How does a small helical protein grip a surface made largely of loops? This site on an RlpA-like double-psi beta-barrel domain-containing protein from Agaricomycetes mixes tyrosine and proline rings with small residues, exposed backbone and scattered charges. A binder has to cover the nonpolar parts while compensating the polar groups for the water they lose.

The target sequence is: MYALNAFFLFFVSMLVSGYAAPIRGGTGEATYYATGLGACGGVSHNTDFIVAVSLPIFNGFPGAGKNSNKNPICGKKLTAHYQGKDVTVTVVDSCPGCAKNDIDLSPSAFEKLAPLGKGRLSGVKWTLG

The starting minibinder, 76 residues long, is: MSLRARIEELAEKEEASEELYQFLLNLAEKIEAAGEYAESYAIERLEQLAKQPLSENDRRFFEAFKKFVEEYLAEQ

This is the structural model for those sequences.
Amino acid sequence: MYALNAFFLFFVSMLVSGYAAPIRGGTGEATYYATGLGACGGVSHNTDFIVAVSLPIFNGFPGAGKNSNKNPICGKKLTAHYQGKDVTVTVVDSCPGCAKNDIDLSPSAFEKLAPLGKGRLSGVKWTLG
Amino acid sequence: MSLRARIEELAEKEEASEELYQFLLNLAEKIEAAGEYAESYAIERLEQLAKQPLSENDRRFFEAFKKFVEEYLAEQ
């Protein structure tokens, strides 16, 4: 009458056996943009906490295909760190004019890191996931 | 002449908020770096910026920038 205990141990074992995806991250510059329709297919507003990533990051994300709306990076969380401040944003767009590790934030998200008048922040460290 | 240089030249004779000026410098760099996507990217970003509440001076500066982008794209 101990089959239920073995069942619980089996489920715990299954949880630890998966492959952990490597954390994607980078260090680059952050700017902001006037939001709208994004590469992930949704409409975003300047008050949302969202980000556009470079084409190398967007198109190079595992499972990316020809339909940008179906890119698995869509909806992933990105955390940006700048001079002791951070902000967590949702990937909703791509930035064709961004360098690989640069990010383009919604104005509200950028303001968590610095005043909008700064325009561009150097040395922003970010991670996906 | 690059879009960035045209914006810098415009700023010598027209007023804009520091926020708009820096924003447009950054947008110009991204348009010039967008390669085959430059036109679609610029159109989208300009349309979204046009919807923003801008002061009279900022709107005038933005309209000049918009014309610069149109001329840049026509030359590509």

Every structure and binding effect here is inferred by computation, and none has been observed in an experiment. The binder's second and third helices face the site. All replacements are in the binder, and each candidate is built from and compared with the current lead, initially the starting design.

What does A11G+Y37E+R45M do to the starting design?

Prediction: Affinity is much lower, and no reliable pose emerges. In the third helix, binder Tyr37 lies against target Leu55 and Pro96, while binder Arg45 rests on target Tyr33 and pairs with Asp93. The candidate puts charge where a ring sits, removes a salt-bridging group and adds glycine to the first helix. Any of these could contribute.

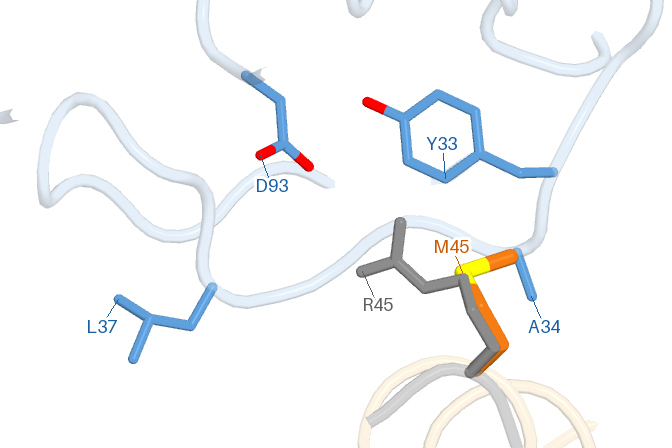
R45M overlaid on the lead's pose near target Tyr33 and Asp93, with the old side chain gray, the new one orange and target residues blue. Here and below, any dashes link polar atoms that lie close in one sampled model; the text counts only contacts that most of the models share.

How does Q22T+K30F fare?

Prediction: It is computed to be strongly unfavorable, with no dependable placement. Both positions are in the second helix. Binder Gln22 only grazes the target, but binder Lys30 hydrogen-bonds to target Thr31, lies against Gly97 and forms a salt bridge with Asp104. Phenylalanine can supply neither polar interaction, a plausible source of the loss.

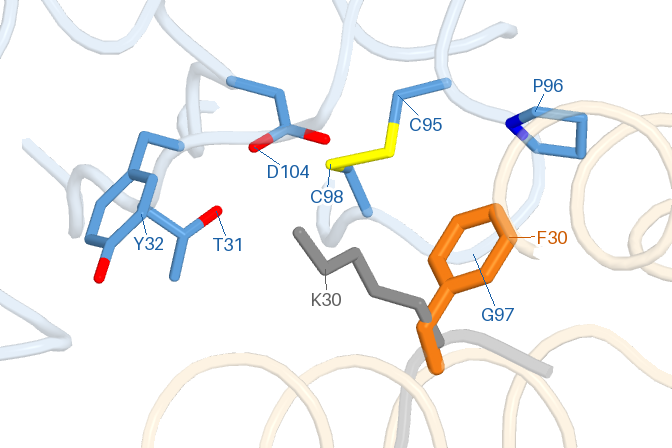
K30F overlaid on the lead's pose among target Thr31, Gly97 and Asp104.

What about Y37L+Q52N?

Prediction: This candidate binds better and becomes the current lead. Binder Leu37 keeps the contact with target Pro96 but gives up Leu55. In a binder loop, the shorter Asn52 only brushes target Asn46, which glutamine hydrogen-bonds. Binder Arg45 trades target Asp93 for the backbone of target Ala34. Leucine appears sufficient beside the proline, though these contacts do not explain the gain.

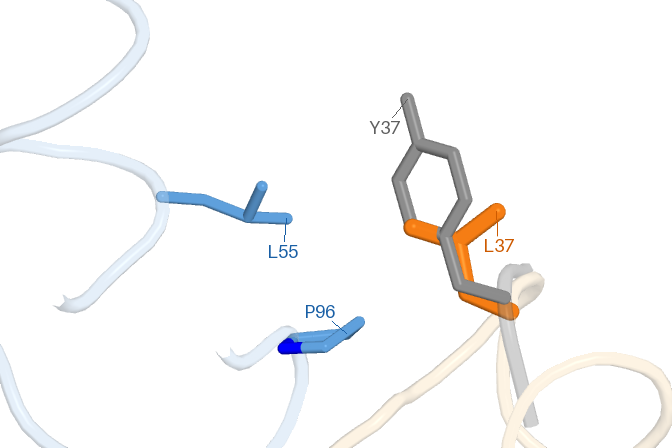
Y37L beside target Leu55 and Pro96.

Where does F23I+N52Q take us?

Prediction: Affinity is far lower. Binder Phe23, in the second helix, spans target Tyr32 and Tyr33, whereas isoleucine reaches only Tyr32. Binder Gln52 recovers its hydrogen bond to target Asn46, but binder Asn26 loses target Arg120. A side chain that branches close to the backbone may cover the tyrosines poorly.

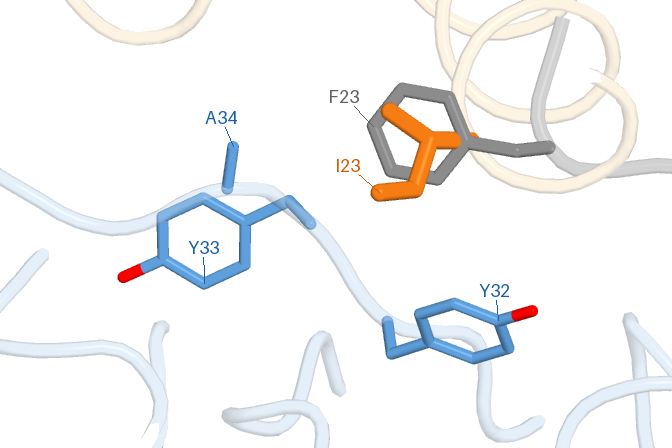
F23I with target Tyr32, Tyr33 and Ala34.

What follows from Q22V+R45K?

Prediction: The pair diminishes binding. Binder Val22 sits closer against target Gly117 and Gly119 than glutamine does. Binder Lys45 forms a salt bridge with target Asp93 but lacks arginine's contacts with target Tyr33 and the Ala34 backbone, and binder Glu44 now approaches the like-charged Asp93. Positive charge alone may not substitute for arginine's flat, hydrogen-bonding tip.

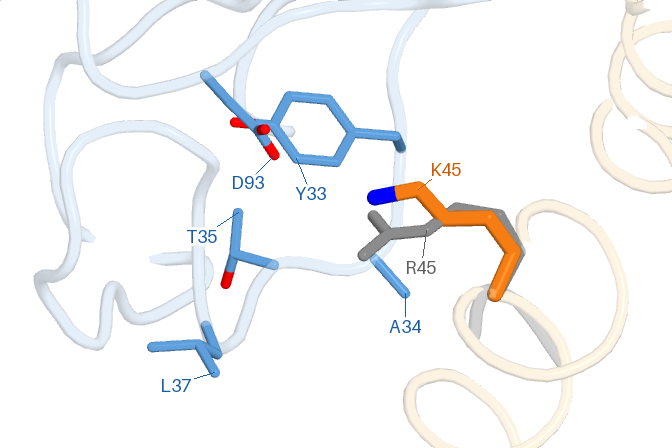
R45K near target Tyr33, Ala34 and Asp93.

How does the interface respond to F23I+Y41V?

Prediction: The candidate binds much worse, and its pose shifts. Binder residue 23 leaves the target tyrosines and just skims Pro96, while residue 41, in the third helix, moves from target Pro96 to Arg120. Binder Glu19 also loses target Leu116. Removing both rings may leave too little surface to hold the helices in register.

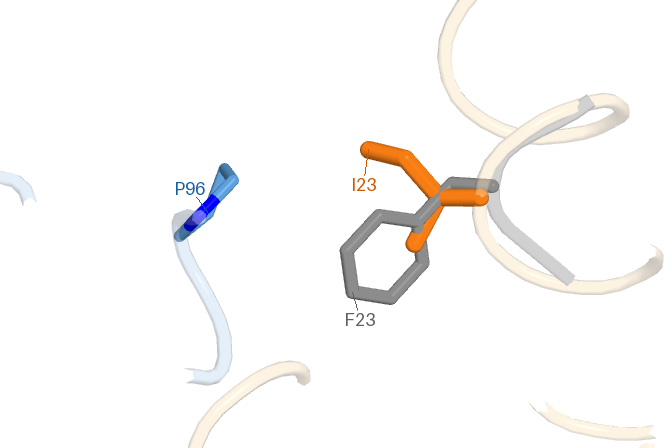
F23I near target Pro96, with the lead overlaid on the candidate's pose.

What should we expect of L37P+R45I?

Prediction: Affinity is sharply lower, and the binder has no trustworthy pose. Proline lacks a backbone NH and could distort the third helix where Leu37 meets target Pro96. Isoleucine cannot reproduce the side-chain hydrogen bond from binder Arg45 to the target's Ala34 backbone.

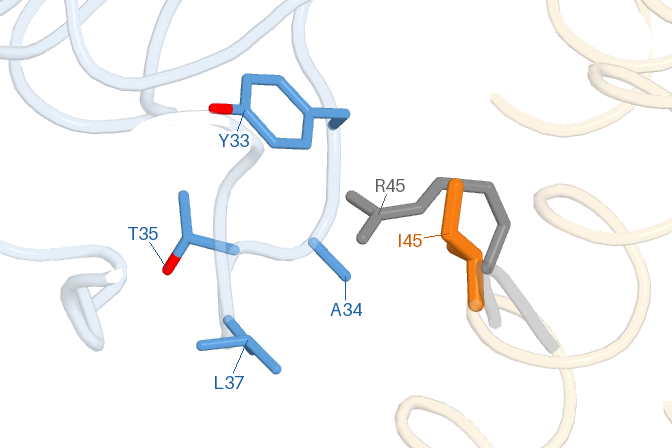
R45I overlaid on the lead's pose near target Tyr33 and Ala34.

And K30G+L37R?

Prediction: These replacements are computed to be highly unfavorable, leaving the pose unresolved. Glycine removes the binder side chain that engages target Thr31, Gly97 and Asp104, and arginine brings charge to the nonpolar contact with target Pro96. Both candidates lacking Lys30 fare badly, although each carries another change.

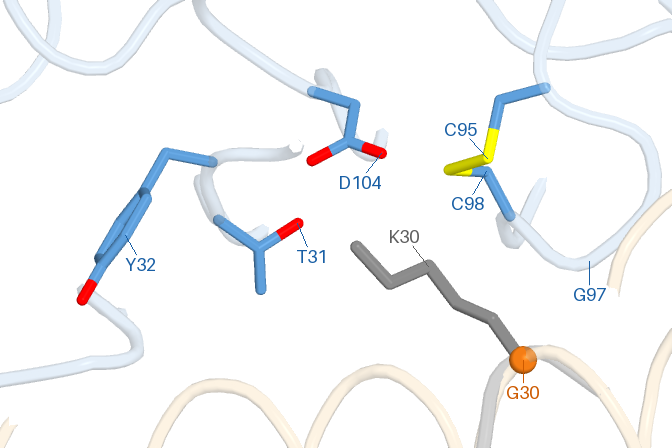
K30G overlaid on the lead's pose by target Thr31, Gly97 and Asp104.

What comes of E18V+E29S+A33G, all in the second helix?

Prediction: They greatly diminish binding and shift the pose. Binder Glu18 grazes target Gly117, Glu29 pairs with target Arg120, and Ala33 rests on target Gly97. None of their replacements keeps a steady contact, and binder Asn26 loses Arg120 too. All three new residues also favor helices less, which may add to the cost.

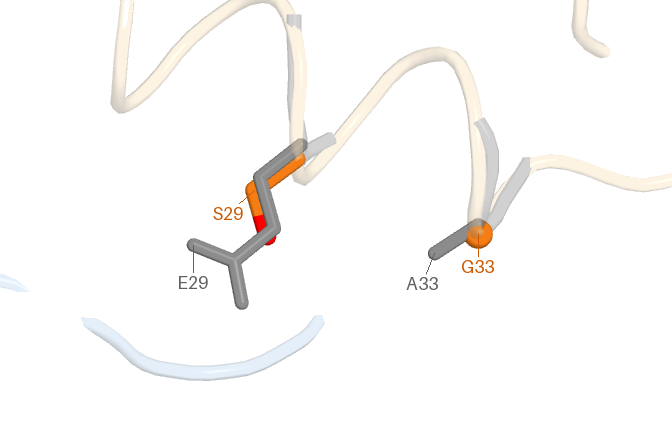
A33G and E29S, with the lead overlaid on the candidate's pose and no target residue near enough to draw.

How does E29D+N52Q compare?

Prediction: Affinity is higher, and this becomes the current lead, carrying Asp29, Leu37 and the original Gln52. The shorter Asp29 gives up the salt bridge with target Arg120, while Gln52 again hydrogen-bonds to target Asn46. That bond may help, and the salt bridge seems dispensable. The result also points toward F23I as the trouble in F23I+N52Q.

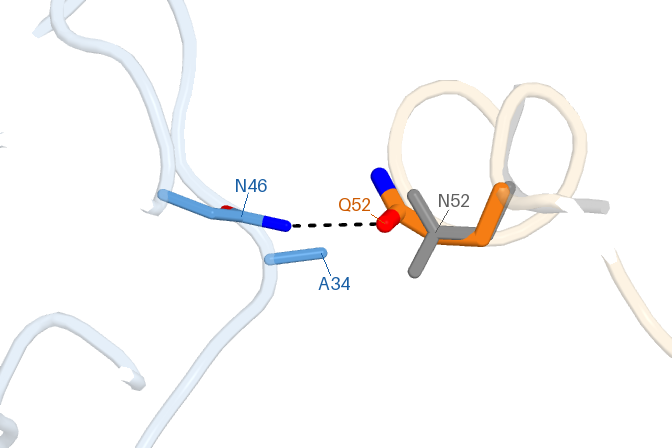
N52Q beside target Ala34 and Asn46.

What happens with N26R+L37M+Y41L?

Prediction: The candidate binds far worse and finds no credible pose. Binder Asn26, in the second helix, touches target Thr31 and hydrogen-bonds to Arg120 and the Gly119 backbone. Arginine there could crowd the space and repel Arg120. Binder residues 37 and 41 both lie on target Pro96, so their replacement may matter too.

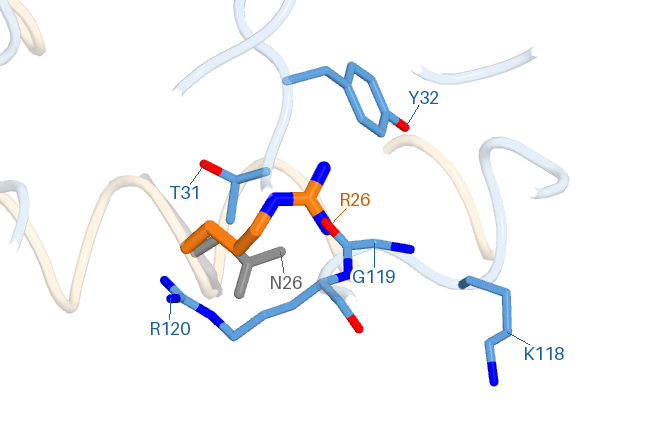
N26R overlaid on the lead's pose near target Thr31, Gly119 and Arg120.

What is the effect of N26Q+Y41H+R45Q?

Prediction: It is computed to be very unfavorable, with no reliable arrangement of the complex. Glutamine keeps Asn26's amide but extends it, perhaps beyond its target partners Gly119 and Arg120. Histidine offers target Pro96 a smaller, more polar ring, and Gln45 lacks arginine's reach and charge beside target Tyr33. The effects cannot be separated.

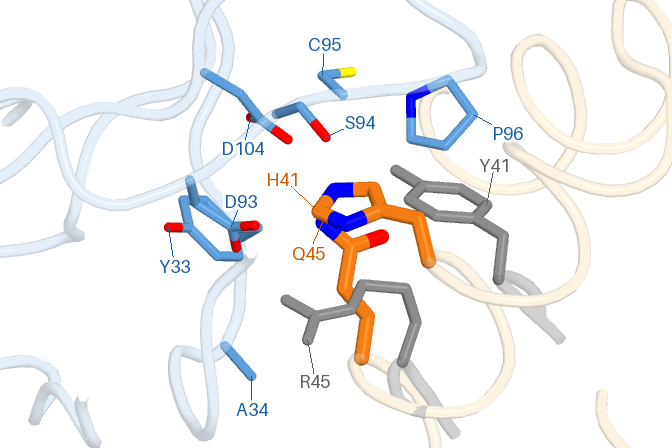
R45Q and Y41H overlaid on the lead's pose near target Tyr33, Asp93 and Pro96.

Where does I7V+Q22Y land?

Prediction: Affinity is much lower. Unlike the lightly touching glutamine, binder Tyr22 covers target Tyr32, Gly117 and Gly119 and hydrogen-bonds to the Gly117 backbone. However, binder Asn26 no longer lies against target Arg120, and binder Arg45 loses its backbone hydrogen bond. Binder residue 7 has no steady target contact in either form, so any cost there would be indirect, perhaps through the fold.

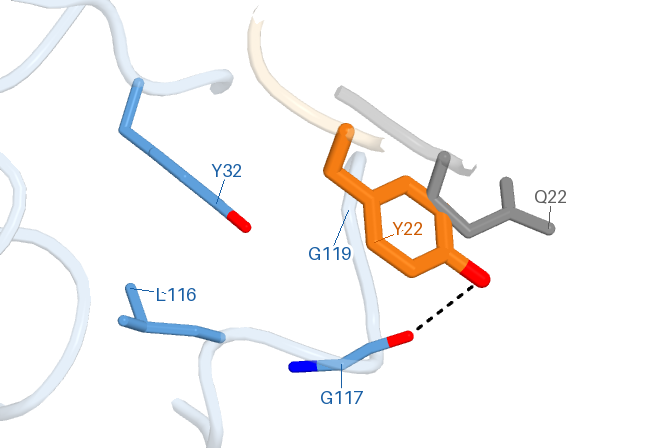
Q22Y among target Tyr32, Gly117 and Gly119.

What if the pair is Q22Y+Q48N?

Prediction: Affinity is essentially unchanged, and the lead stays. Tyr22 makes the same contacts, while binder Asn26 loses target Arg120. In the third helix, Asn48 keeps glutamine's contacts with target Thr35 and Gly36, drops target Ala34 and hydrogen-bonds to the backbone of target Leu37. Gains and losses may cancel, and Tyr22 evidently can be tolerated.

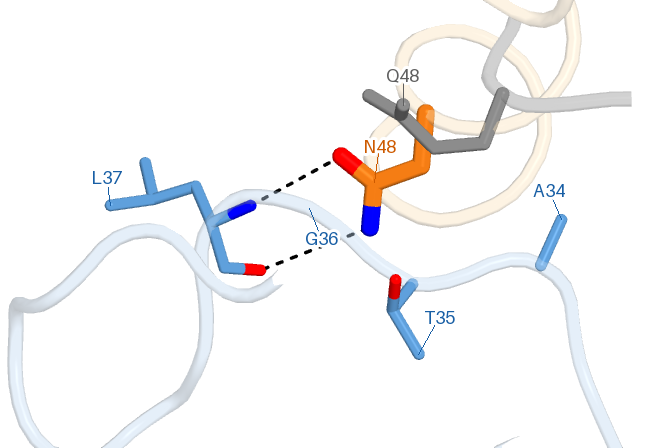
Q48N along target Ala34, Thr35, Gly36 and Leu37.

And with Q22Y+E44Q?

Prediction: This one binds worse. In the third helix, Gln44 hydrogen-bonds to the backbone of target Leu37, which glutamate only brushes. Tyr22 settles as before, binder Asn26 again loses target Arg120, and binder Arg4 nears that same positive residue. The contacts added by Tyr22 seem repeatedly to come at the expense of existing ones.

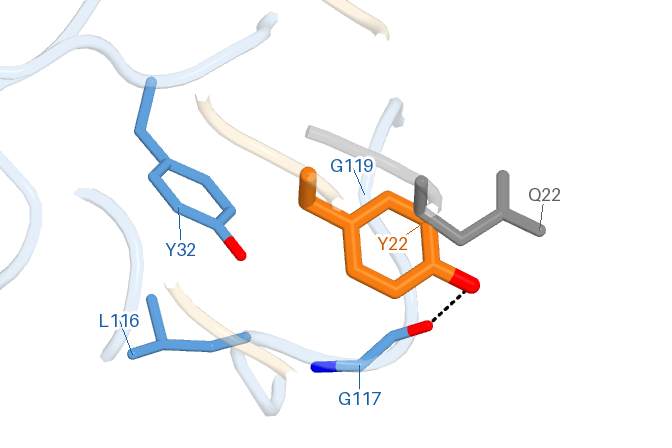
Q22Y with target Tyr32, Leu116, Gly117 and Gly119.

How does F23L+Q48N perform?

Prediction: Binding stays about level, so neither replacement is kept. Like phenylalanine, binder Leu23 touches both target Tyr32 and Tyr33. Binder Asn48 leaves target Gly36 and hydrogen-bonds to the target's Ala34 backbone, while binder Arg45 loses its bond there. Reaching both tyrosines may matter more than being aromatic.

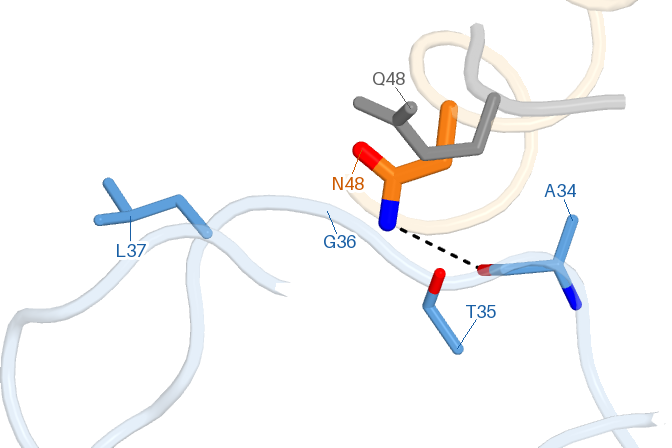
Q48N beside target Ala34, Thr35 and Gly36.

What does A34M+L49Q bring?

Prediction: It severely diminishes binding, and no convincing pose remains. The binder's Ala34, in the second helix, sits against target Pro96, where methionine may be too large. Binder Leu49, in the third helix, only grazes target Ala34, but a polar replacement could also disturb the binder's own packing.

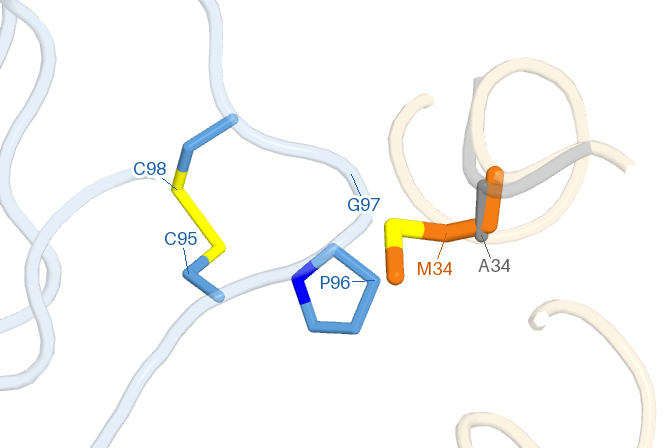
A34M overlaid on the lead's pose against target Cys95, Pro96 and Gly97.

What do we make of Y41F+Q48N+L49F?

Prediction: Together they boost binding, giving a new current lead. Binder Phe41, lacking tyrosine's hydroxyl, adds target Cys95 to its contact with Pro96. Phe49 rests on target Ala34, which leucine hardly reaches, and Asn48 keeps target Ala34 and Thr35 but not Gly36. Binder Arg45 exchanges its backbone bond for a salt bridge with target Asp104, although binder Glu44 nears target Asp93. Better nonpolar coverage is a reasonable explanation, but no single replacement is isolated.

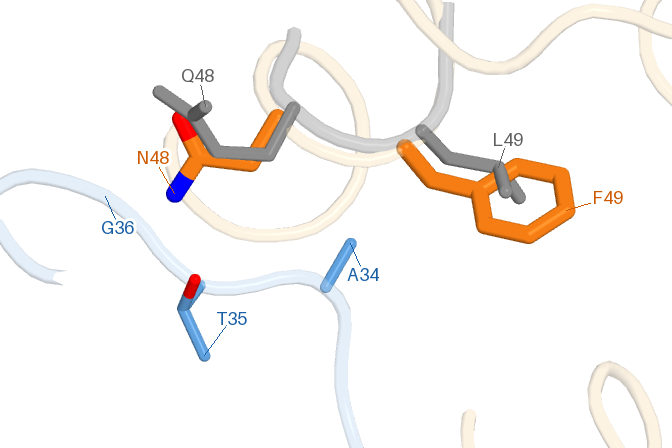
Q48N and L49F beside target Ala34, Thr35 and Gly36.

What results from F23L+F41Y?

Prediction: Affinity is far lower. Binder Leu23 still touches both target tyrosines, but Tyr41 keeps only target Pro96, losing Cys95, and binder Arg45 loses target Asp104. Since F23L is tolerated alongside Q48N, suspicion falls on the restored hydroxyl, though earlier leads accommodate it and the combination may be responsible.

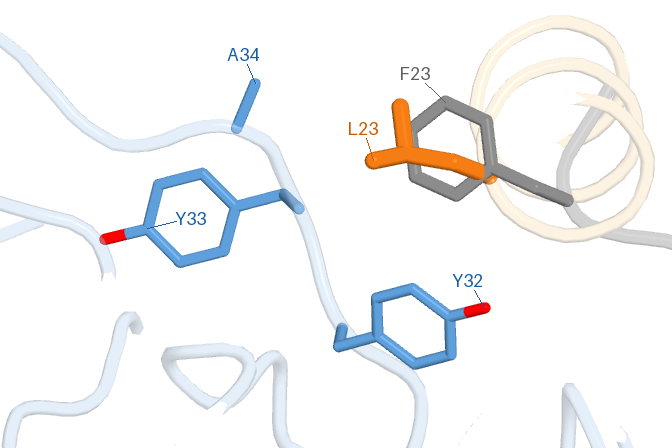
F23L with target Tyr32, Tyr33 and Ala34.

The best design overall therefore carries E29D+Y37L+Y41F+Q48N+L49F. It is predicted to bind far better than the start, with a confidently modelled interface.

Its sequence is: MSLRARIEELAEKEEASEELYQFLLNLADKIEAAGELAESFAIERLENFAKQPLSENDRRFFEAFKKFVEEYLAEQ

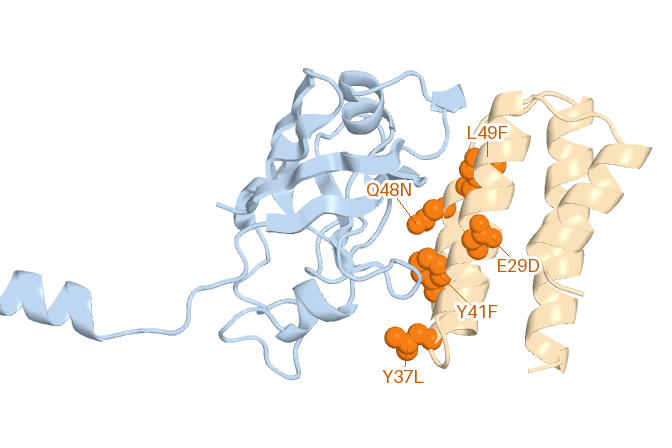
The final complex, with the target pale blue, the binder pale orange and side chains that differ from the start as orange spheres.

So what does this target want? The predictions favor nonpolar cover around its Cys95, Pro96 and Gly97, supplied by small alanines at binder positions 33 and 34, leucine at 37 and phenylalanine at 41. They favor a side chain at binder 23, preferably phenylalanine, that spans target Tyr32 and Tyr33. Asparagine at 48 and phenylalanine at 49 suit the target's Ala34 loop, at least together with Phe41.

The favored polar anchors are binder Asn26 for target Gly119 and Arg120, Lys30 for target Thr31 and Asp104, and Arg45 for target Tyr33 and a nearby aspartate or backbone group. Because replacements always come in groups, the cautions are inferences: avoid altering those anchors, putting isoleucine at 23, enlarging 34, placing charge or proline at 37, or adding glycine to the helices. Extra contacts, such as those of tyrosine at 22, do not by themselves raise predicted affinity.